User: The target is the chaperone NapD from Chitinibacteraceae.

Target sequence: MNIFSLVIRAVPGQLDTVKAAVAAVPGVEIHVEHEGKLIITVEDVPGVRCTEMLTRIQNIPNVASATLAYEYCDEENAPPKTLKQEQ

Starting nanobody: QVQLVESGGALVQPGGSLRLSCAASGFTLFTLYNRWYRQAPGKEREWVAGIRSRDGSTSYEDSVEGRFTISRDDARNTVYLQMNSLKPEDTAVYYCTKLVFYPAIARPYEYWGQGTQVTVSS

Folding the sequences together gives this model.
């Protein structure tokens, strides 16, 4: 299991639009909204690579920057098995 | 700042059942996961089960799936592991963990309990 934390800055006046789009990305949780910034975590979901999730976030309209703050690498032997995983 | 205390470990016969509890105290902002690990003597710790805080989804290590159930009681700030159809190979010290996210430093941190002994033998 991998979890990334990101600091996202929106174009001035666009934070609510960016927040809605970010919240729609699978595996994202928004923890803090403050002063034009979002602090989020992104975790692996079955069938979607972490790099694809980061790319989706970086390409969201009106994102001024998306900075990787931390990568958490879990040494669990198996990912969560509640969903069928595709290769 | 967060303390976890496991309880409910005991000596049980093969085929028996046991429920472990993990009581949390202290202040936390955001829990990402609650998990159970176990460690048999002379072996490395292994992951057993997990529950995601955001949506309550659960996952299990292959050898315990169908026998063990992780659950959470938010009102009591307690996580449980129901263990059924116990086998001698389930003998271990069981640890609960809590993976917490700290927004101020944008980092997760994992808290560990001290463990509770489960022994399955006749």
């Amino acid at each position: 299991m991998n979890i990334f934390s990101l600091v996202i800055r929106a174009v001035p006046g666009q934070l609510d639009t960016v927040k809605a789009a970010v919240a729609a990305v699978p595996g994202v949780e928004i923890h803090v909204e403050h002063e034009g910034k979002l602090i989020i975590t992104v975790e692996d979901v079955p069938g979607v690579r972490c790099t694809e999730m980061l790319t989706r976030i970086q390409n969201i309209p009106n994102v001024a920057s998306a900075t990787l703050a931390y990568e958490y690498c879990d040494e669990e032997n198996a990912p969560p098995k509640t969903l069928k995983q595709e290769q | 700042q967060v303390q976890l205390v496991e309880s409910g470990g005991a000596l049980v016969q093969p085929g028996g059942s046991l429920r472990l509890s993990c009581a949390a105290s202290g202040f936390t902002l955001f829990t990402l996961y609650n998990r159970w690990y176990r460690q048999a003597p002379g072996k490395e710790r292994e992951w057993v089960a997990g529950i995601r805080s955001r949506d309550g989804s659960t996952s299990y290590e292959d050898s315990v799936e169908g026998r063990f159930t992780i659950s959470r009681d938010d009102a009591r700030n307690t996580v449980y592991l129901q263990m059924n159809s116990l086998k001698p190979e389930d003998t271990a010290v069981y640890y609960c963990t809590k993976l917490v996210f700290y927004p101020a430093i944008a980092r997760p941190y994992e808290y560990w309990g001290q463990g509770t002994q489960v022994t399955v033998s006749s």

Every structure and outcome here is a model's prediction rather than an experimental finding.

With residues numbered sequentially along each chain, the first mutant combines R35L and S59I. Binder R35 hydrogen-bonds to target Y72 and forms a salt bridge with D74, while binder S59 has no steady contact. Do these swaps enhance binding?

Model: No, predicted binding is diminished, and no reliable bound structure emerges. Leucine cannot replace arginine's polar bonds, which is the likely cost, although S59I may contribute.

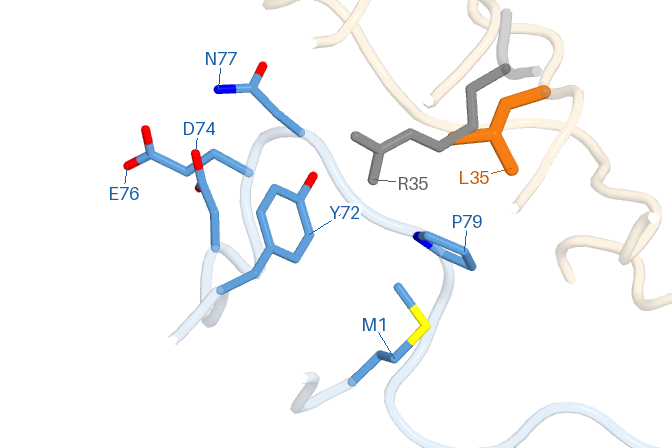
R35L is shown near target Y72, D74 and N77, with the old side chain gray, the new one orange and target residues blue. Here and below, any dashes link polar atoms that lie close in one sampled model; only those that persist from model to model count as bonds in the text.

User: In CDR3, R107 lies against target Y70. Is the R107A mutant a better binder than the baseline, still the starting design?

Model: No, it is predicted to be far poorer, and it cannot be placed on the target with confidence. Alanine is probably too short to cover the tyrosine ring.

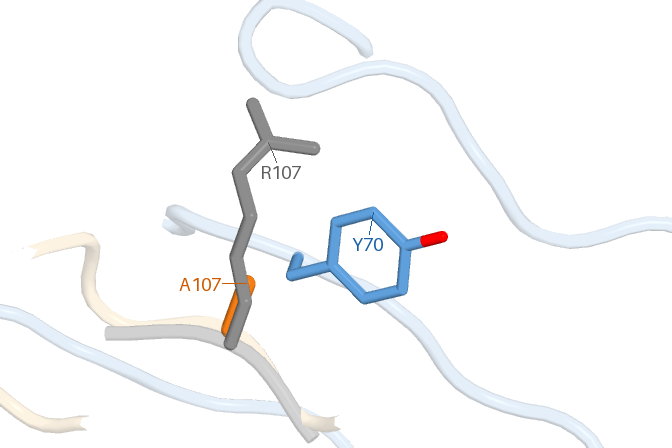
R107A is shown beside target Y70.

User: Binder A106 makes a backbone hydrogen bond to target S5. True or false: A106L weakens binding.

Model: False, predicted binding becomes stronger, and this mutant is the new baseline. The pose shifts, and leucine keeps the hydrogen bond while reaching target V7, I39 and A69. It seems to fill a hydrophobic patch on the target's strands that alanine leaves open.

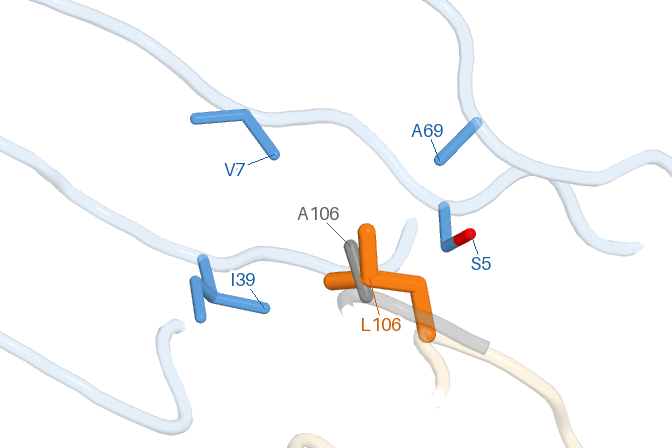
A106L is shown with target S5, V7, I39 and A69.

User: L106S replaces that leucine, which touches target V7, I39 and A69. Does the binder then bind more or less avidly?

Model: Far less avidly, the prediction suggests. Serine retains only the backbone bond to target S5. In the shifted pose, binder R35 meets target N77 and binder R54 forms a salt bridge with target E43, but these apparently cannot make up for the lost hydrophobic packing.

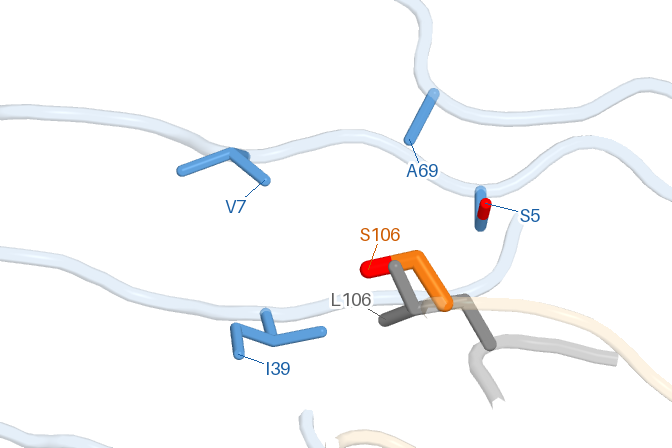
L106S is shown with target S5, V7, I39 and A69.

User: R107I changes the arginine resting on target Y70. Is this mutant a worse binder than the baseline?

Model: Yes, it is expected to bind worse. Isoleucine still touches Y70 in an altered pose, so contact alone seems insufficient. Arginine's long chain and flat, charged tip may suit the aromatic ring better.

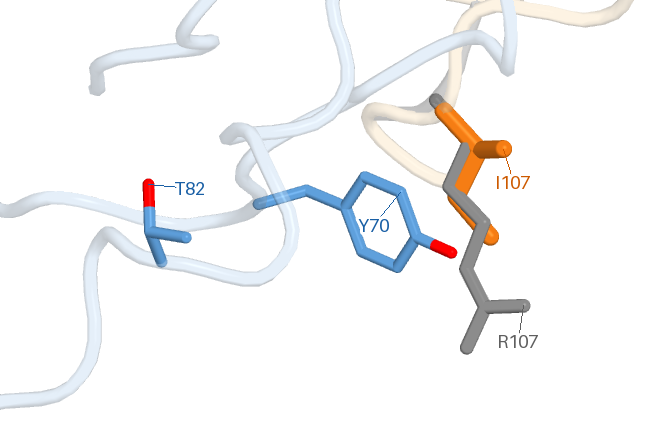
R107I is shown near target Y70 and T82.

User: Binder I105 has no steady partner on the target. Good or bad for binding: I105L?

Model: Neither, according to the prediction, so I105 stays. The pose moves, but leucine finds no lasting contact either, which probably explains the tolerance.

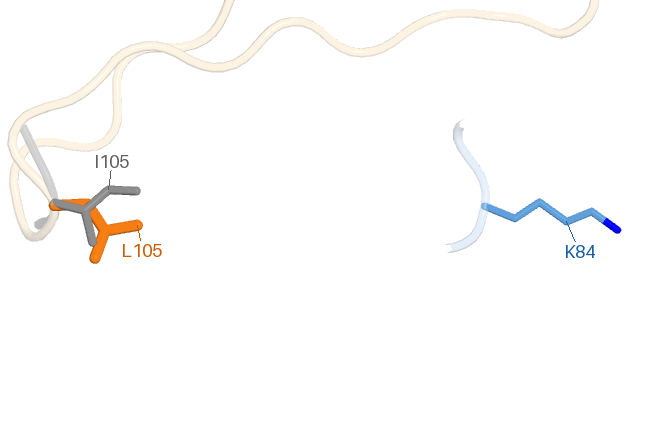
I105L is shown with target K84.

User: Binder P103 touches target V32, while binder Y111 makes no consistent contact. Do P103I and Y111N together enhance binding?

Model: No, computed binding is essentially unaltered, and neither swap is kept. I103 touches target V32 and I39. As the pose adjusts, binder P108 trades target Y70 for I3, and binder L106 loses target V7. The gains and losses may cancel.

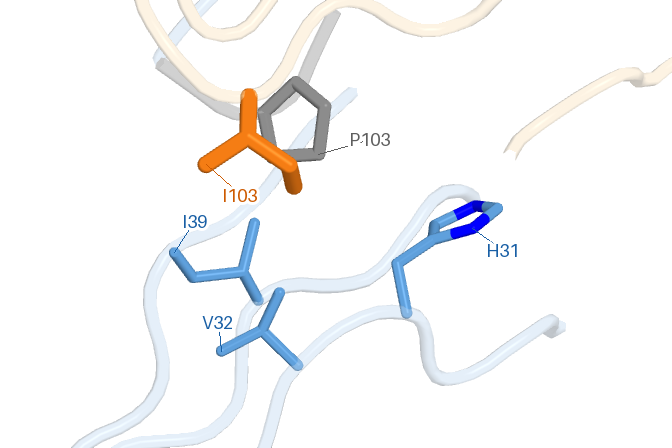
P103I is shown with target H31, V32 and I39.

User: In CDR1, L32 only grazes target I3, E29, H31 and T41. Is the L32Y version a better binder than the baseline?

Model: No, it is modelled as a poorer one. Tyrosine packs against target I3 and T41 and hydrogen-bonds to H31 and T41, but the binder moves. Its F30 gains target E29, its R52 bonds to the backbone of target D44, and its R54 slides from target E29 to G27. Binder Y33 loses both its packing and its hydrogen bond with target E43. Accommodating the larger ring may cost more than the new bonds repay.

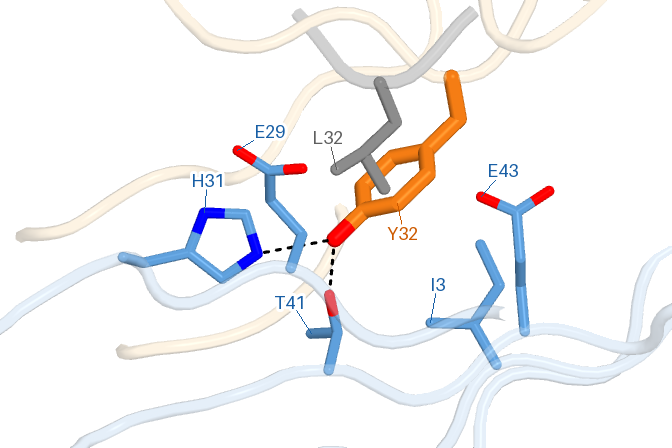
L32Y is shown among target I3, E29, H31, T41 and E43.

User: Binder P108 sits against target Y70 and Y72. True or false: P108I makes a weaker binder.

Model: False, it is predicted to make a stronger one, and P108I joins A106L in the baseline. With a shift in pose, isoleucine holds both tyrosines and adds target I3, while binder E110 settles against target Y72. The branched side chain probably fills this nonpolar surface more fully.

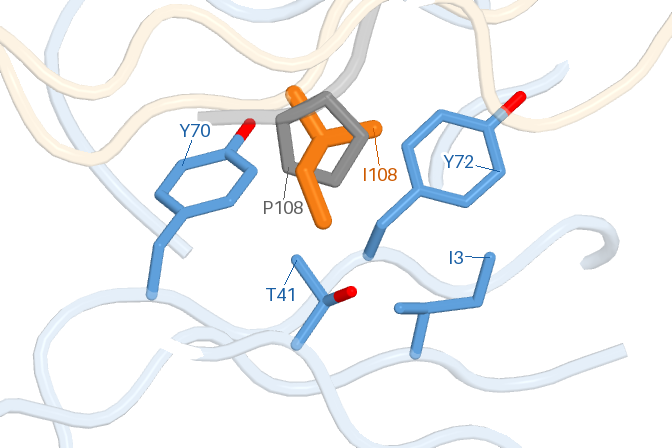
P108I is shown with target I3, T41, Y70 and Y72.

User: Binder Y33 touches target M1 and E43 and hydrogen-bonds to the latter. After Y33H, is binding more or less avid?

Model: Apparently neither; predicted binding looks unchanged, and Y33 stays. Histidine no longer packs against E43 but keeps the hydrogen bond and the M1 contact, which may be enough. A close approach of like charges, binder E110 and target D74, also disappears.

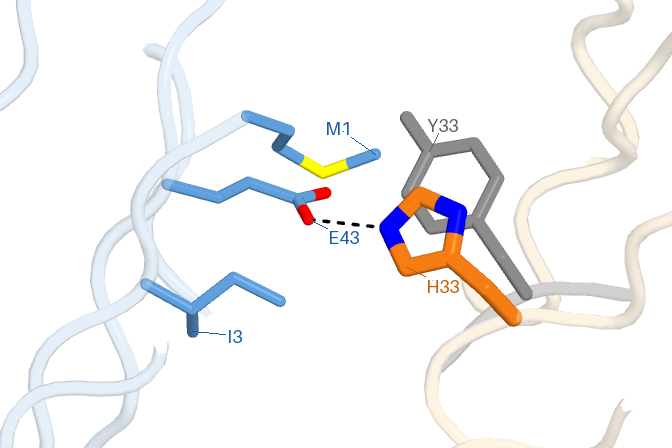
Y33H is shown with target M1, I3 and E43.

User: Binder I108 contacts target I3, Y70 and Y72. Is the binder worse than the baseline after I108H?

Model: Yes, far worse in the prediction, which yields no dependable bound arrangement. A polar ring probably fits poorly where the nonpolar proline and isoleucine are both accepted.

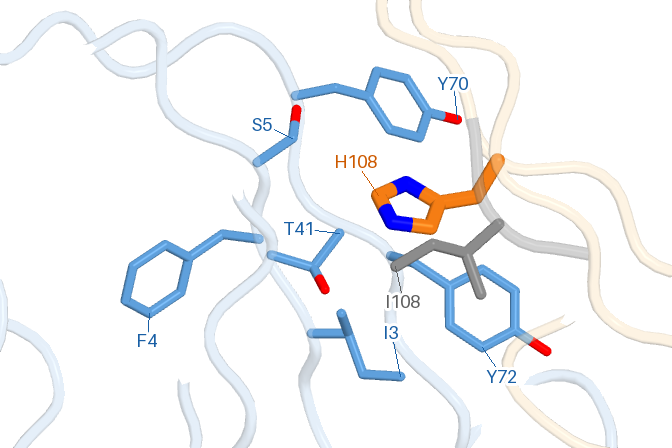
I108H is shown near target I3, S5, T41, Y70 and Y72.

User: Binder F101 nestles against target S5, H31, I39 and T41. Binder E110 touches and hydrogen-bonds to target Y72, close to the like-charged D74. Good or bad for binding: F101Y with E110H?

Model: Bad, as modelled. Y101 keeps the same neighbors and adds a hydrogen bond to target S5, while binder L106 loses its backbone bond to that serine. H110 preserves both interactions with target Y72. The new hydroxyl may compete for S5, but the effects of the two swaps cannot be separated.

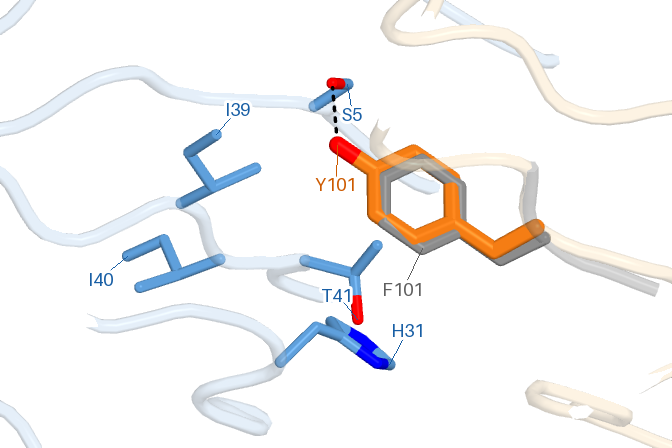
F101Y is shown with target S5, H31, I39 and T41.

User: Binder R107 leans on target Y70, and binder Y109 on target K84. Is binding enhanced by R107P with Y109P?

Model: No, predicted binding is greatly diminished, with no trustworthy placement on the target. The prolines remove both side chains and restrict the backbone, so they may distort CDR3. Either or both could be responsible.

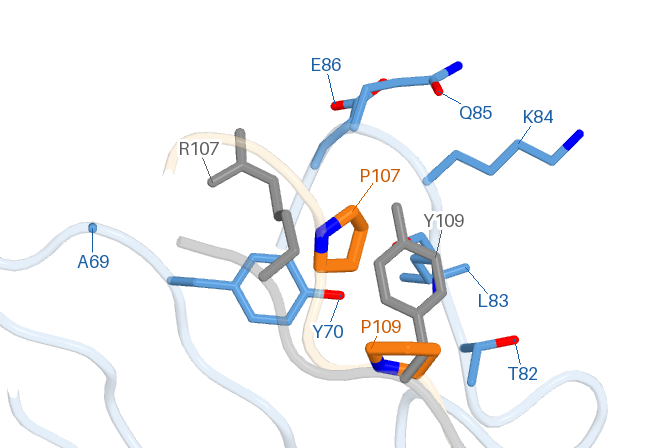
R107P and Y109P are laid onto the baseline's pose, near target A69, Y70 and K84.

User: P103V replaces the proline touching target V32. Is this mutant a better binder than the baseline?

Model: No, they are predicted to be on par, so proline stays. The pose shifts and valine reaches target I39 as well as V32, much as isoleucine does. This position seems to accept several nonpolar side chains without rewarding extra bulk.

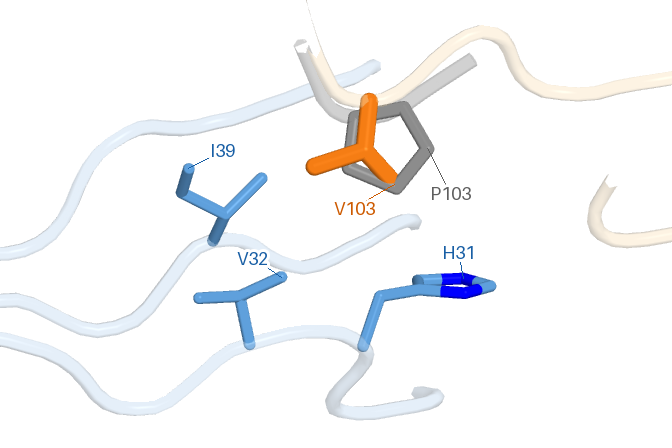
P103V is shown with target H31, V32 and I39.

User: In the current baseline, binder L32 packs against target I3 and T41. True or false: L32Y weakens binding in this background.

Model: True, computed binding becomes far weaker. Tyrosine keeps those contacts and also touches and hydrogen-bonds to target E43. The pose changes, with binder R35 gaining a hydrogen bond to target Y72 and binder Y33 losing its packing on target E43. Both L32Y mutants disturb Y33, which suggests that the ring crowds its neighbor.

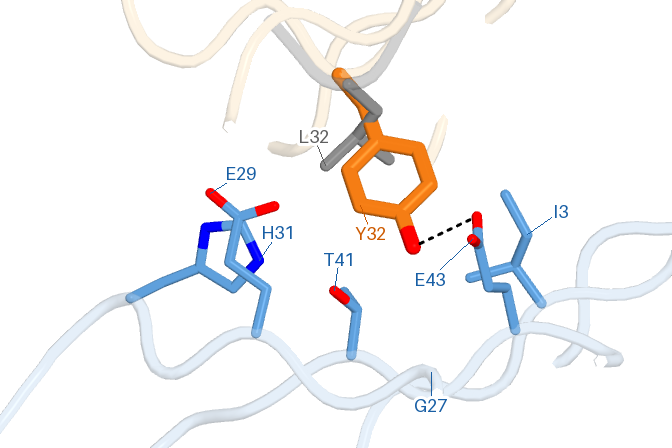
L32Y is shown near target I3, H31, T41 and E43.

User: Binder L29 has no stable target contact, and binder Y109 rests on target K84. After L29G and Y109E, does the binder bind more or less avidly?

Model: More avidly, by the prediction, and both swaps enter the baseline. Neither new residue holds a steady contact, although the pose shifts and binder R35 gains a hydrogen bond to target Y72. The contacts do not clearly explain the gain, and neither swap can be credited alone.

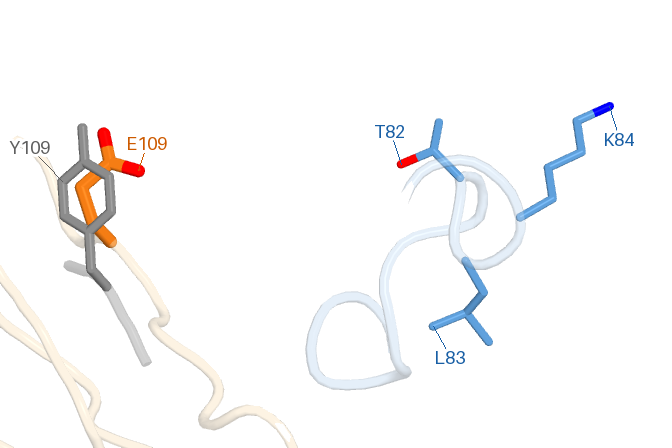
Y109E is shown with target T82, L83 and K84.

User: Binder R107 touches target Y70, and binder I108 touches target I3, Y70 and Y72. Is a mutant with R107K and I108P worse than the baseline?

Model: Yes, it is predicted to bind worse. Lysine still meets target Y70, while proline keeps both tyrosines but loses target I3. In the shifted pose, binder R54 reaches target G27 and binder R35 loses its bond to target Y72. Undoing the favorable P108I swap probably contributes, and lysine's share is unknown.

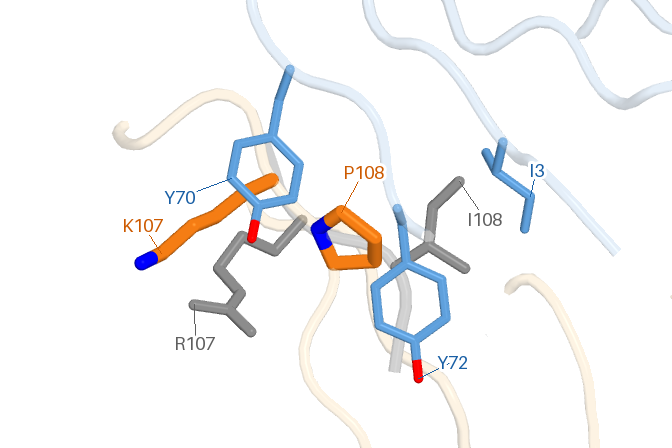
I108P and R107K are shown with target I3, Y70 and Y72.

User: Which design ranks best overall?

Model: The one carrying L29G, A106L, P108I and Y109E. It is predicted to bind far better than the starting nanobody, and its interface is modelled with confidence.

Its sequence is: QVQLVESGGALVQPGGSLRLSCAASGFTGFTLYNRWYRQAPGKEREWVAGIRSRDGSTSYEDSVEGRFTISRDDARNTVYLQMNSLKPEDTAVYYCTKLVFYPAILRIEEYWGQGTQVTVSS

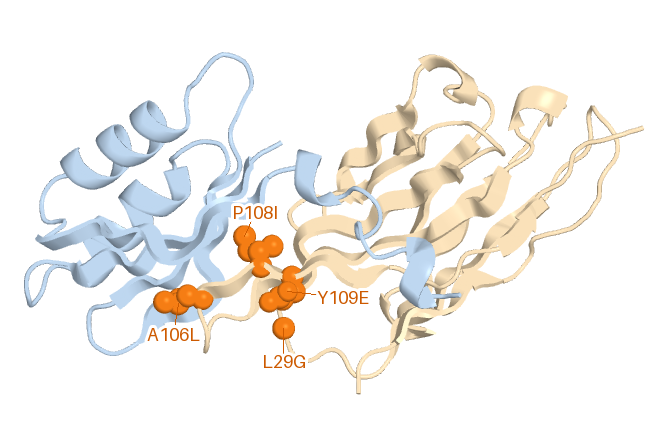
The whole final complex is shown with the target pale blue, the binder pale orange and the side chains that differ from the start as orange spheres.

User: What does this target want from a binder?

Model: The predictions favor a CDR3 that lays hydrophobic side chains across the target's strands. That means phenylalanine at 101 against target S5, H31, I39 and T41; leucine at 106 against target V7, I39 and A69, with its backbone bonded to S5; and isoleucine at 108 against target I3, Y70 and Y72. Arginine is preferred at 107 for covering target Y70, while binder L99 and E110 flank target Y72.

Around that core, they favor polar partners for the target's acidic residues: binder R35 for target D74, and binder Y33, R52 and R54 for target E43. Histidine serves about as well at binder position 33, and positions 103 and 105 tolerate the nonpolar alternatives tried. Binder G29 and E109 are favored as a pair, for unclear reasons.

They argue against tyrosine at binder position 32, a small side chain at 106, alanine or isoleucine at 107, and histidine or proline at 108. Losing R35, adding a hydroxyl at 101 and placing prolines at 107 and 109 also look risky, though that evidence comes only from paired swaps.